Target, the UPF0102 protein Kalk_17355 from Gammaproteobacteria: MNSTTGKPLTARKQAGNQAEELAKEYLARHGLGFCESNFQCKTGEIDLIMKDGEMLVFVEVRYRAETRHGSPLDTVTPSKQRKLIRTASYFLQQHFGDRWPPCRFDVVGISGELDNQPQVQWVPSAFY

Starting binder, a 79-residue minibinder: MREITKKEIKEALIDAAVALNADPGNEDAVLKREMGKHENPFVKLLLVPLKDEYRASDANTEAEARELAREFFREQVDQ

The two are predicted to dock like this:
């Protein structure tokens, strides 16, 4: 049985929001521009949308309190990937119509204590 | 990497479905080959669920495969 009750729900949501801000800051320090956070539509949601030059970068942010050696990509299921694709398609149609800029999907894993030098794992082009 | 049009995505999906129909029973190998034809991540990512939809379907003619791909495109891309 998988227990998700180790921490209160509001603390988990706050940690998730803080992790997303850290991911945005980390990617910005590495030269990506910010476009939008928490894009939502009928098909799903995207945590961060960034730009790397002309390339749009759709970012999934994963947070864990403990540090790990594995890839954060291991926690992005095929079902989640499909939702991300569908949601990204909606975003691209809305903003660009029928001619879409180059794009990619990245995963950023954040682990450890968010207030004390958390570990950041950035997997560019994570789904390929 | 270049821009891509929805028409180009649609044609890539149709071509992949035709390839799946042409080589029944070898869907995983066909998927790998078709993914190798494209650099665009959207196309590559869409090919995985397309193969799954094809495998679950009753499509067994080229025309049926093409129509499956067109419906898949409408549901996943052309919303």
């Amino acid at each position: 049985m998988n227990s998700t009750t180790g921490k209160p729900l509001t603390a988990r949501k706050q940690a998730g929001n803080q992790a997303e801000e850290l991911a945005k800051e980390y990617l910005a320090r590495h030269g990506l521009g910010f476009c939008e956070s928490n894009f939502q539509c009928k098909t799903g949601e995207i945590d961060l949308i960034m730009k790397d030059g002309e390339m749009l970068v759709f970012v999934e942010v994963r947070y864990r309190a403990e540090t790990r050696h594995g890839s954060p990509l291991d926690t992005v299921t095929p079902s989640k990937q499909r939702k991300l694709i569908r949601t990204a398609s909606y975003f691209l149609q809305q903003h660009f119509g029928d001619r879409w800029p180059p794009c990619r999907f990245d995963v950023v894993g954040i682990s450890g204590e968010l207030d004390n030098q958390p570990q950041v794992q950035w997997v560019p082009s994570a789904f390929y | 990497m270049r821009e891509i049009t929805k028409k180009e995505i649609k044609e890539a999906l149709i071509d992949a479905a035709v390839a799946l129909n042409a080589d029944p029973g070898n869907e995983d190998a066909v998927l790998k080959r078709e993914m190798g034809k494209h650099e665009n991540p959207f196309v590559k990512l869409l090919l995985v669920p397309l193969k799954d939809e094809y495998r679950a379907s009753d499509a067994n003619t080229e025309a049926e495969a093409r129509e499956l791909a067109r419906e898949f495109f409408r549901e996943q891309v052309d919303q």

The site combined a helical surface of the target (P78 to F96), the following loop through W100, strand residues C103 to F105, and the C-terminal F127 and Y128. The binder's N-terminal segment ran along the W100 loop, its third helix placed F42, L45 and L46 against target I85, and the end of its fourth helix reached target R86 and S89. All structures were modelled, and every effect on binding was judged from the predicted interface rather than measured. Each mutant was compared with the parent sequence, meaning the best design up to that point.

The first mutant, I9F/Q76D, was predicted to impair binding severely. Binder I9 had rested against target W100, and the backbone of Q76 had hydrogen-bonded to target S89. The mutant could not be placed reliably on the target, so neither the larger ring nor the new charge could be singled out as the cause.

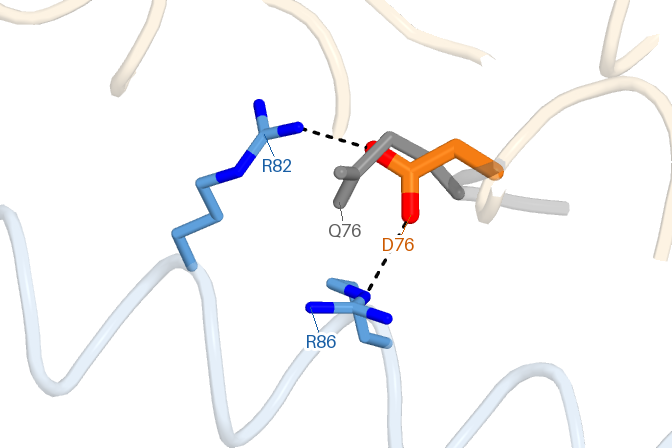
Q76D beside target R82 and R86, with the old side chain in gray, the new one in orange and target residues in blue. Here and below, any dashes link polar atoms that lie close in one sampled model; some don't hold up in repeat predictions, and the text doesn't count them.

F42Y/Q76F left predicted binding about the same. Binder F42, in helix 3, sat among target I85, S89, L92, W100, C103 and F105. Tyrosine kept most of these neighbors and added hydrogen bonds to S89 and the I85 backbone, but lost F105. Binder F76 lay against target R82 and R86. The additional contacts brought no net benefit.

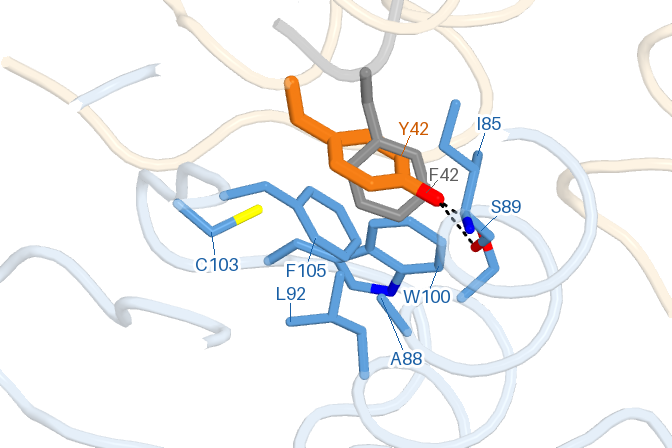
F42Y among target I85, S89, L92, W100, C103 and F105.

For E3K/E75D, the predicted effect was strongly negative. Binder E3, in the N-terminal loop, had touched target W100 and formed a salt bridge with R99, while E75 only grazed target R86. Lysine could not make that salt bridge, but with two replacements and no dependable model of the complex, the cause remained open.

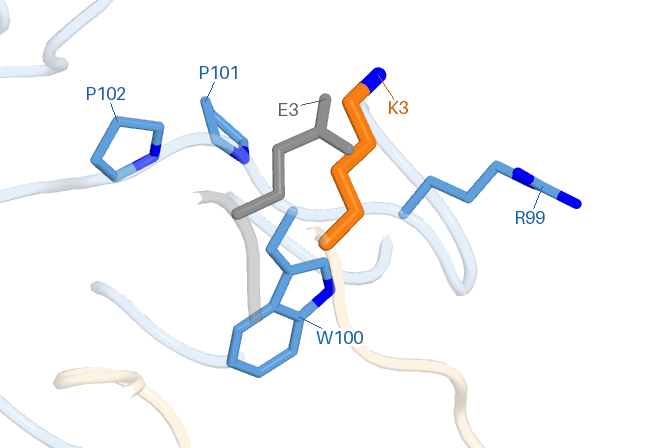
E3K near target R99, W100, P101 and P102.

K6R was computed to be neutral. At the start of helix 1, arginine preserved the lysine's salt bridge and backbone hydrogen bond with target D98, along with its contact with W100. It gave up the hydrogen bond to target Q93, which suggested that this bond was dispensable when a long, positive side chain remained.

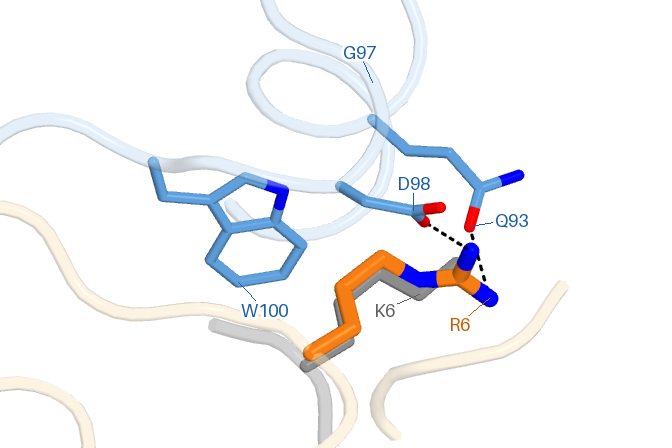
K6R with target Q93, D98 and W100.

T5Y was computed to be highly unfavorable, and no convincing bound arrangement emerged. Binder T5 had only brushed target D98 and R99, so its contacts did not explain the loss. Threonine just before a helix often caps it, and losing such a cap might have disturbed the neighboring residues that held the target loop.

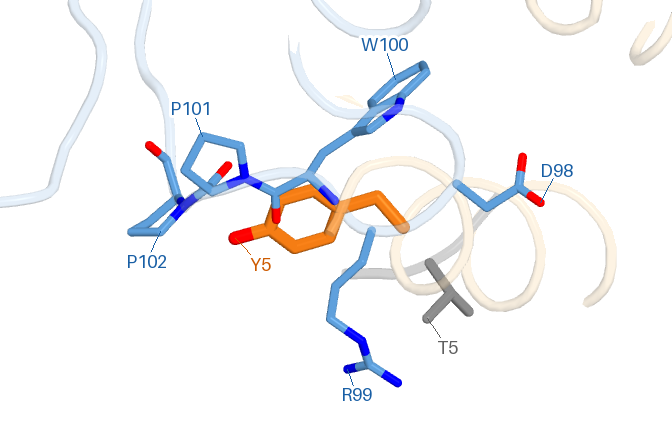
T5Y, laid onto the parent's pose, near target D98, R99 and W100.

With L46F, predicted binding hardly changed. Phenylalanine in helix 3 met target I85 just as leucine had, one hydrophobic side chain standing in for another. Elsewhere, binder Q76 gained contact with target R86, while binder F42 drew away from target I85 and S89.

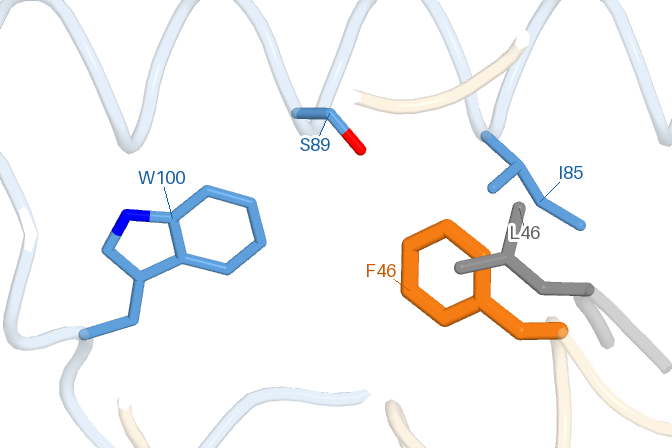
L46F near target I85, S89 and W100.

F42V/P49L also had no appreciable predicted effect. The smaller valine still reached target I85, C103 and F105 but no longer touched S89, L92 or W100. Leucine at binder position 49 leaned on target R82 as proline had. At least in this pairing, a smaller hydrophobic residue could replace the ring at 42.

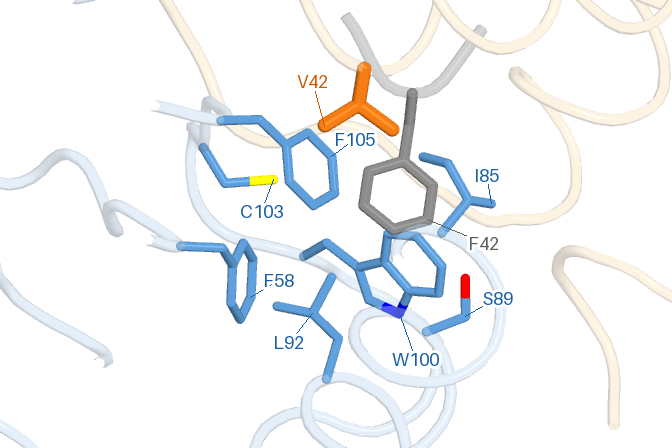
F42V among target I85, L92, W100, C103 and F105.

L46Y/P49R was predicted to impair binding. Binder Y46 traded the nonpolar contact with target I85 for a hydrogen bond to S89, and R49 brought a positive charge close to target R86. Binder Q76 and Q79 also lost their hydrogen bonds to the target helix. Charge repulsion and poorer coverage of I85 were both plausible causes.

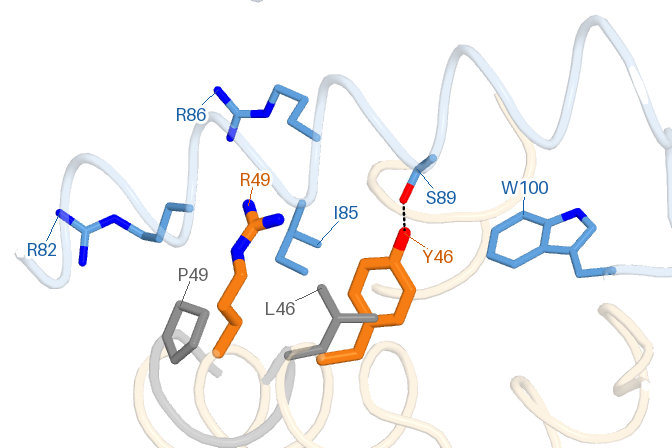
L46Y and P49R near target R82, I85, R86 and S89.

The predicted effect of T5Q was sharply negative, with the binder's placement again uncertain. Glutamine is polar and smaller than tyrosine, yet it fared similarly. The two results suggested a need for threonine's short side chain, perhaps for local structure, since its contact with target D98 and R99 was so slight.

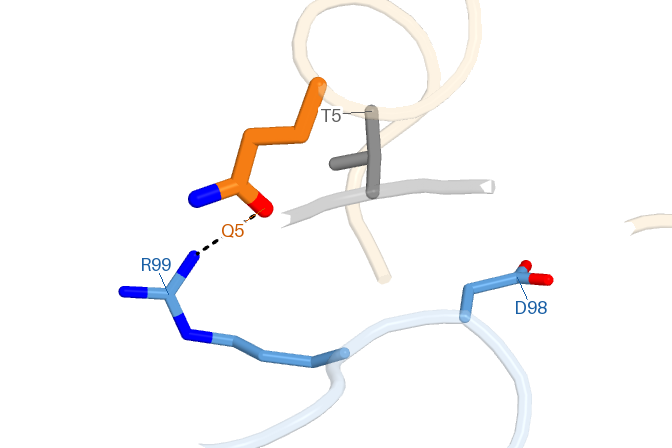
T5Q beside target D98 and R99.

K6V/Q76D was computed to be very unfavorable. Binder V6 kept the backbone hydrogen bond to target D98 and still touched W100, but lost the D98 salt bridge and the bond to Q93. Binder D76 formed a salt bridge with target R86, yet its own bond to S89 disappeared, as did the contacts of binder V77 with W100 and Q79 with R86. Q76D had now appeared in two poor mutants, though never alone.

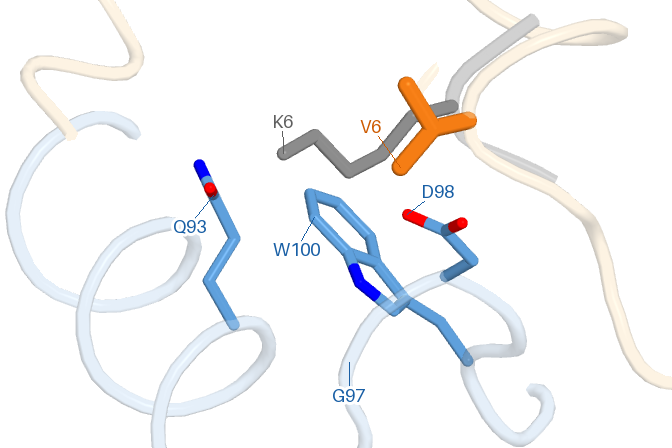
K6V with target Q93, D98 and W100.

E3R/L46F was predicted to improve binding and became the parent sequence. Binder R3 lost the salt bridge with target R99 but hydrogen-bonded to its backbone and stayed against R99 and W100, while F46 covered target I85. Binder F42 gained a backbone hydrogen bond with target C103 and P41 reached target M55, although K6 lost its salt bridge with D98. Because L46F alone had been neutral, the gain probably came from E3R or from the combination. A positive charge at position 3 was therefore unlikely to be the whole explanation for E3K/E75D.

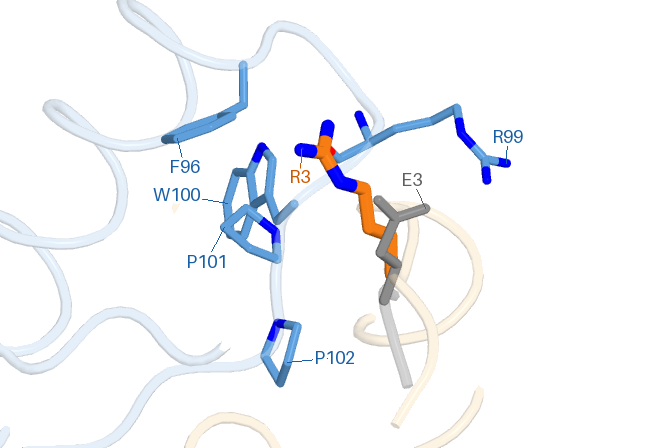
E3R near target F96, R99, W100 and P101.

For K44E/D52N, the computed effect was heavily negative, and the model found no trustworthy docking. Both positions lay in helix 3, where K44 had rested on target Y128 and D52 had only skimmed target P78. Y128 ends the target chain, so an acid near its terminal carboxylate might have been repelled, but the pair did not isolate that effect.

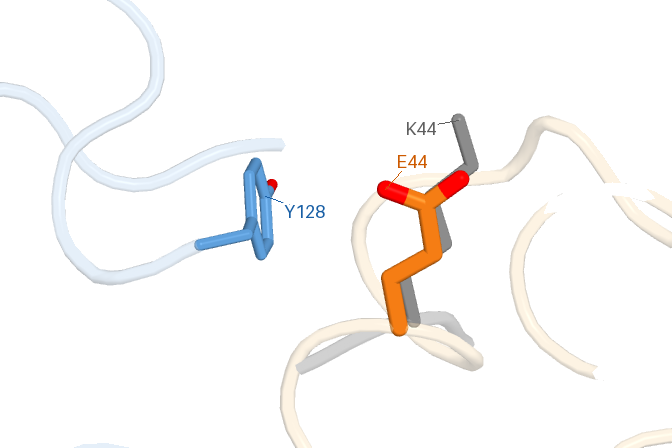
K44E, laid onto the parent's pose, beside target Y128.

R3W/Q76M was computed to be favorable, and both replacements were carried into a new parent sequence. Binder W3 spread from target R99 and W100 onto F96, P101 and P102, and both touched and hydrogen-bonded to E54. An indole suits such a site, offering a broad face to aromatic and proline rings and an NH to an acid. Binder M76 kept the contacts that glutamine had by then made with target R82 and R86, added I85, and restored the backbone bond to S89. Binder K6 also regained its D98 salt bridge. Either replacement, or both, could have supplied the gain.

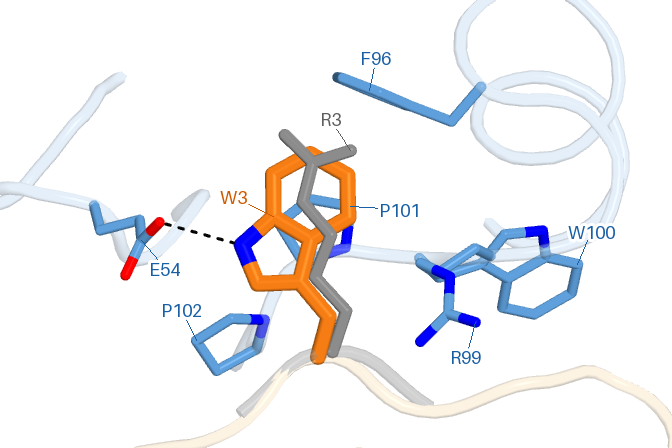
R3W among target E54, F96, R99, W100, P101 and P102.

M35L/D58S made little difference to predicted binding. In helix 2, leucine lost the methionine's contact with target Y128, while binder loop position 58 made no lasting contact with either side chain. Binder P41 lost its backbone bond to Y128 and F42 parted from target F105, apparently at little cost.

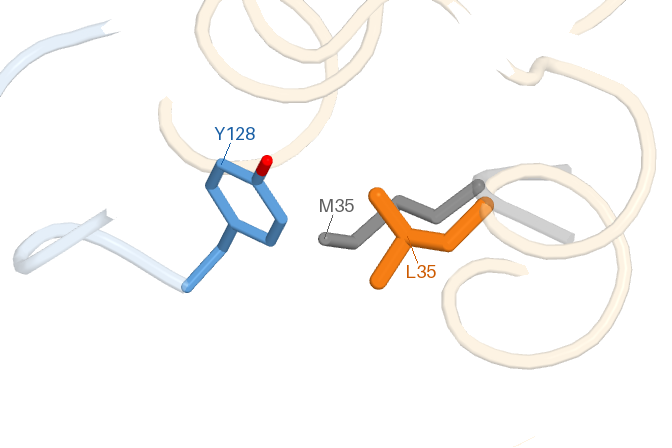
M35L beside target Y128.

The predicted effect of N40L/V77N was negative. Binder N40, just before helix 3, had lightly touched target P102 and C103, and leucine did not maintain this. Binder N77 gained a backbone hydrogen bond to target Q93 but gave up valine's nonpolar contact with W100. Binder P41 also lost its contact with target M55 and its bond to Y128, and M76 its bond to S89. Uncovering W100 was a possible cause, though N40L could have contributed.

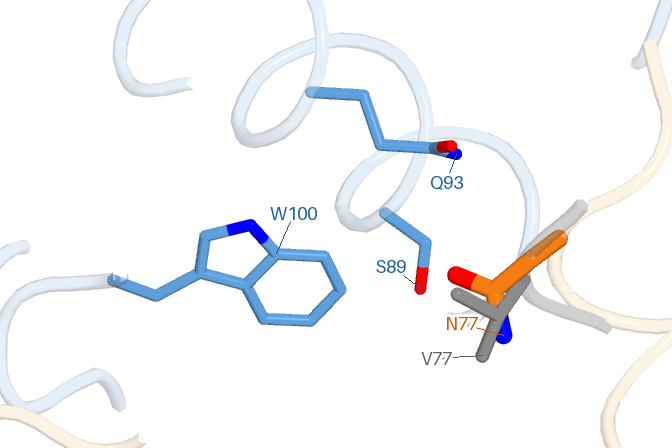
V77N near target S89, Q93 and W100.

L45F was computed to be roughly neutral. The larger ring in helix 3 kept target F105 and F127 and reached Q81 and I85, but left Y128. Binder V48 gained contact with Q81, while M76 lost its bond to S89. This hydrophobic patch seemed to accept either side chain.

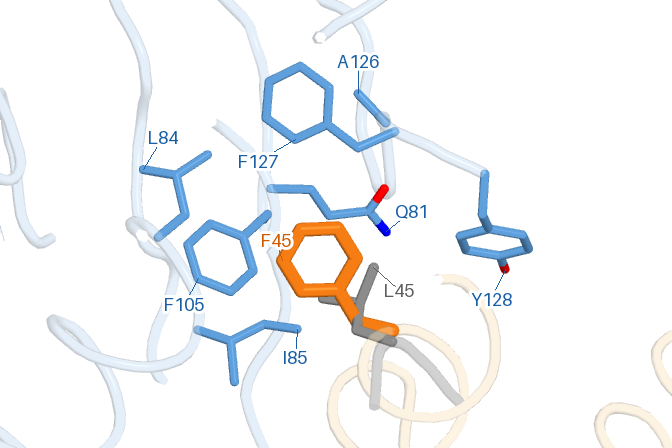
L45F among target Q81, I85, F105, F127 and Y128.

Predicted binding was essentially unchanged by M35L/N40F. This time binder L35 stayed against target Y128, while F40 found no consistent partner. Binder P41 lost contacts with target M55, R104 and Y128, but V48 reached Y128 and E75 formed a salt bridge with target R82. Asparagine at 40 thus appeared replaceable, which hinted that V77N was the costlier half of N40L/V77N.

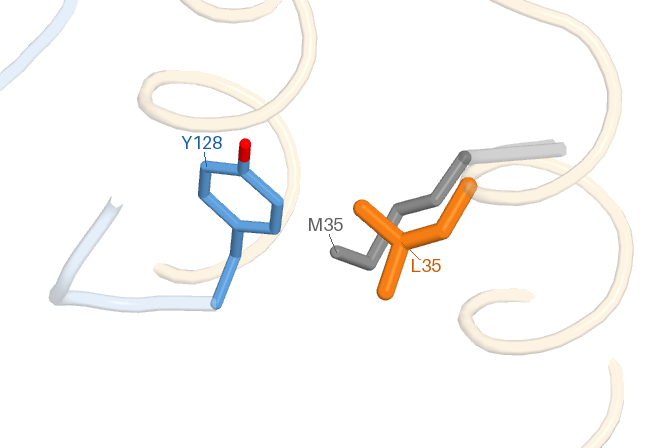
M35L near target Y128.

P49H was predicted to improve binding and was kept. Proline in helix 3 had touched target R82 and I85. Histidine retained both, extended to P78 and Q81, and hydrogen-bonded to Q81 and R82. This apparently outweighed the loss of a salt bridge between binder E53 and R82 and of backbone bonds from binder P41 and E75. A compact, largely uncharged ring able to form hydrogen bonds plausibly suited this arginine-rich surface. Leucine and arginine had brought no gain here, although each had been paired with another replacement.

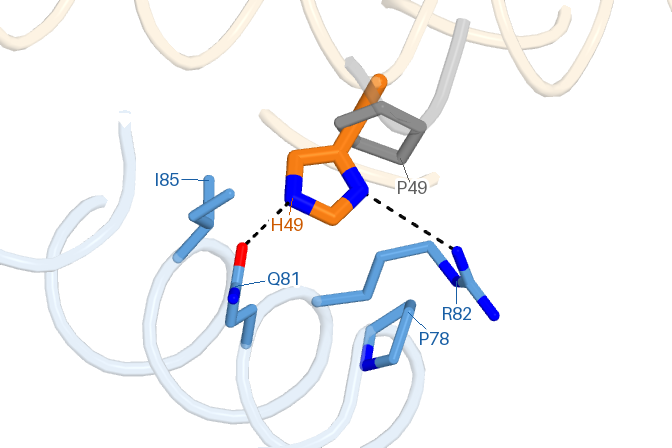
P49H with target P78, Q81, R82 and I85.

The best design overall carried E3W/L46F/P49H/Q76M. Its interface was modelled with confidence, and its predicted binding was far better than that of the starting binder.

Final binder: MRWITKKEIKEALIDAAVALNADPGNEDAVLKREMGKHENPFVKLFLVHLKDEYRASDANTEAEARELAREFFREMVDQ

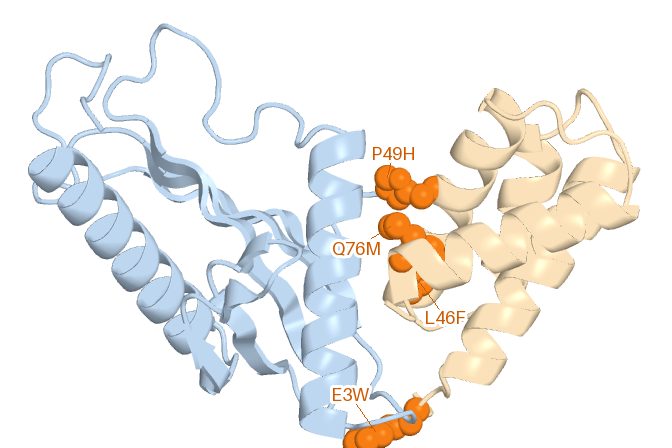
The whole final complex, with the target in pale blue, the binder in pale orange and the side chains that differ from the start as orange spheres.

Taken together, the predictions favored a binder that covered the target's W100 loop and the hydrophobic surface around I85 and F105. Along the loop, they favored tryptophan at binder position 3, backbone hydrogen bonds from positions 4 and 6, threonine at 5, and lysine or arginine at 6 facing target D98, with binder I9 and V77 lying against W100. In the center, binder positions 42, 45 and 46 suited largely hydrophobic side chains, with latitude in size. Toward the target's arginines, the preferred design used histidine at 49, the one gain traced to a single replacement, and methionine at 76.

The predictions most clearly disfavored replacing binder T5 with tyrosine or glutamine. From paired replacements, and so less certainly, they also argued against acids at 44 or 76, arginine at 49 near target R86, valine at 6 and asparagine at 77. An added hydrogen bond or salt bridge was not enough for a predicted gain, particularly when nonpolar contact with target W100 or I85 was lost along with it.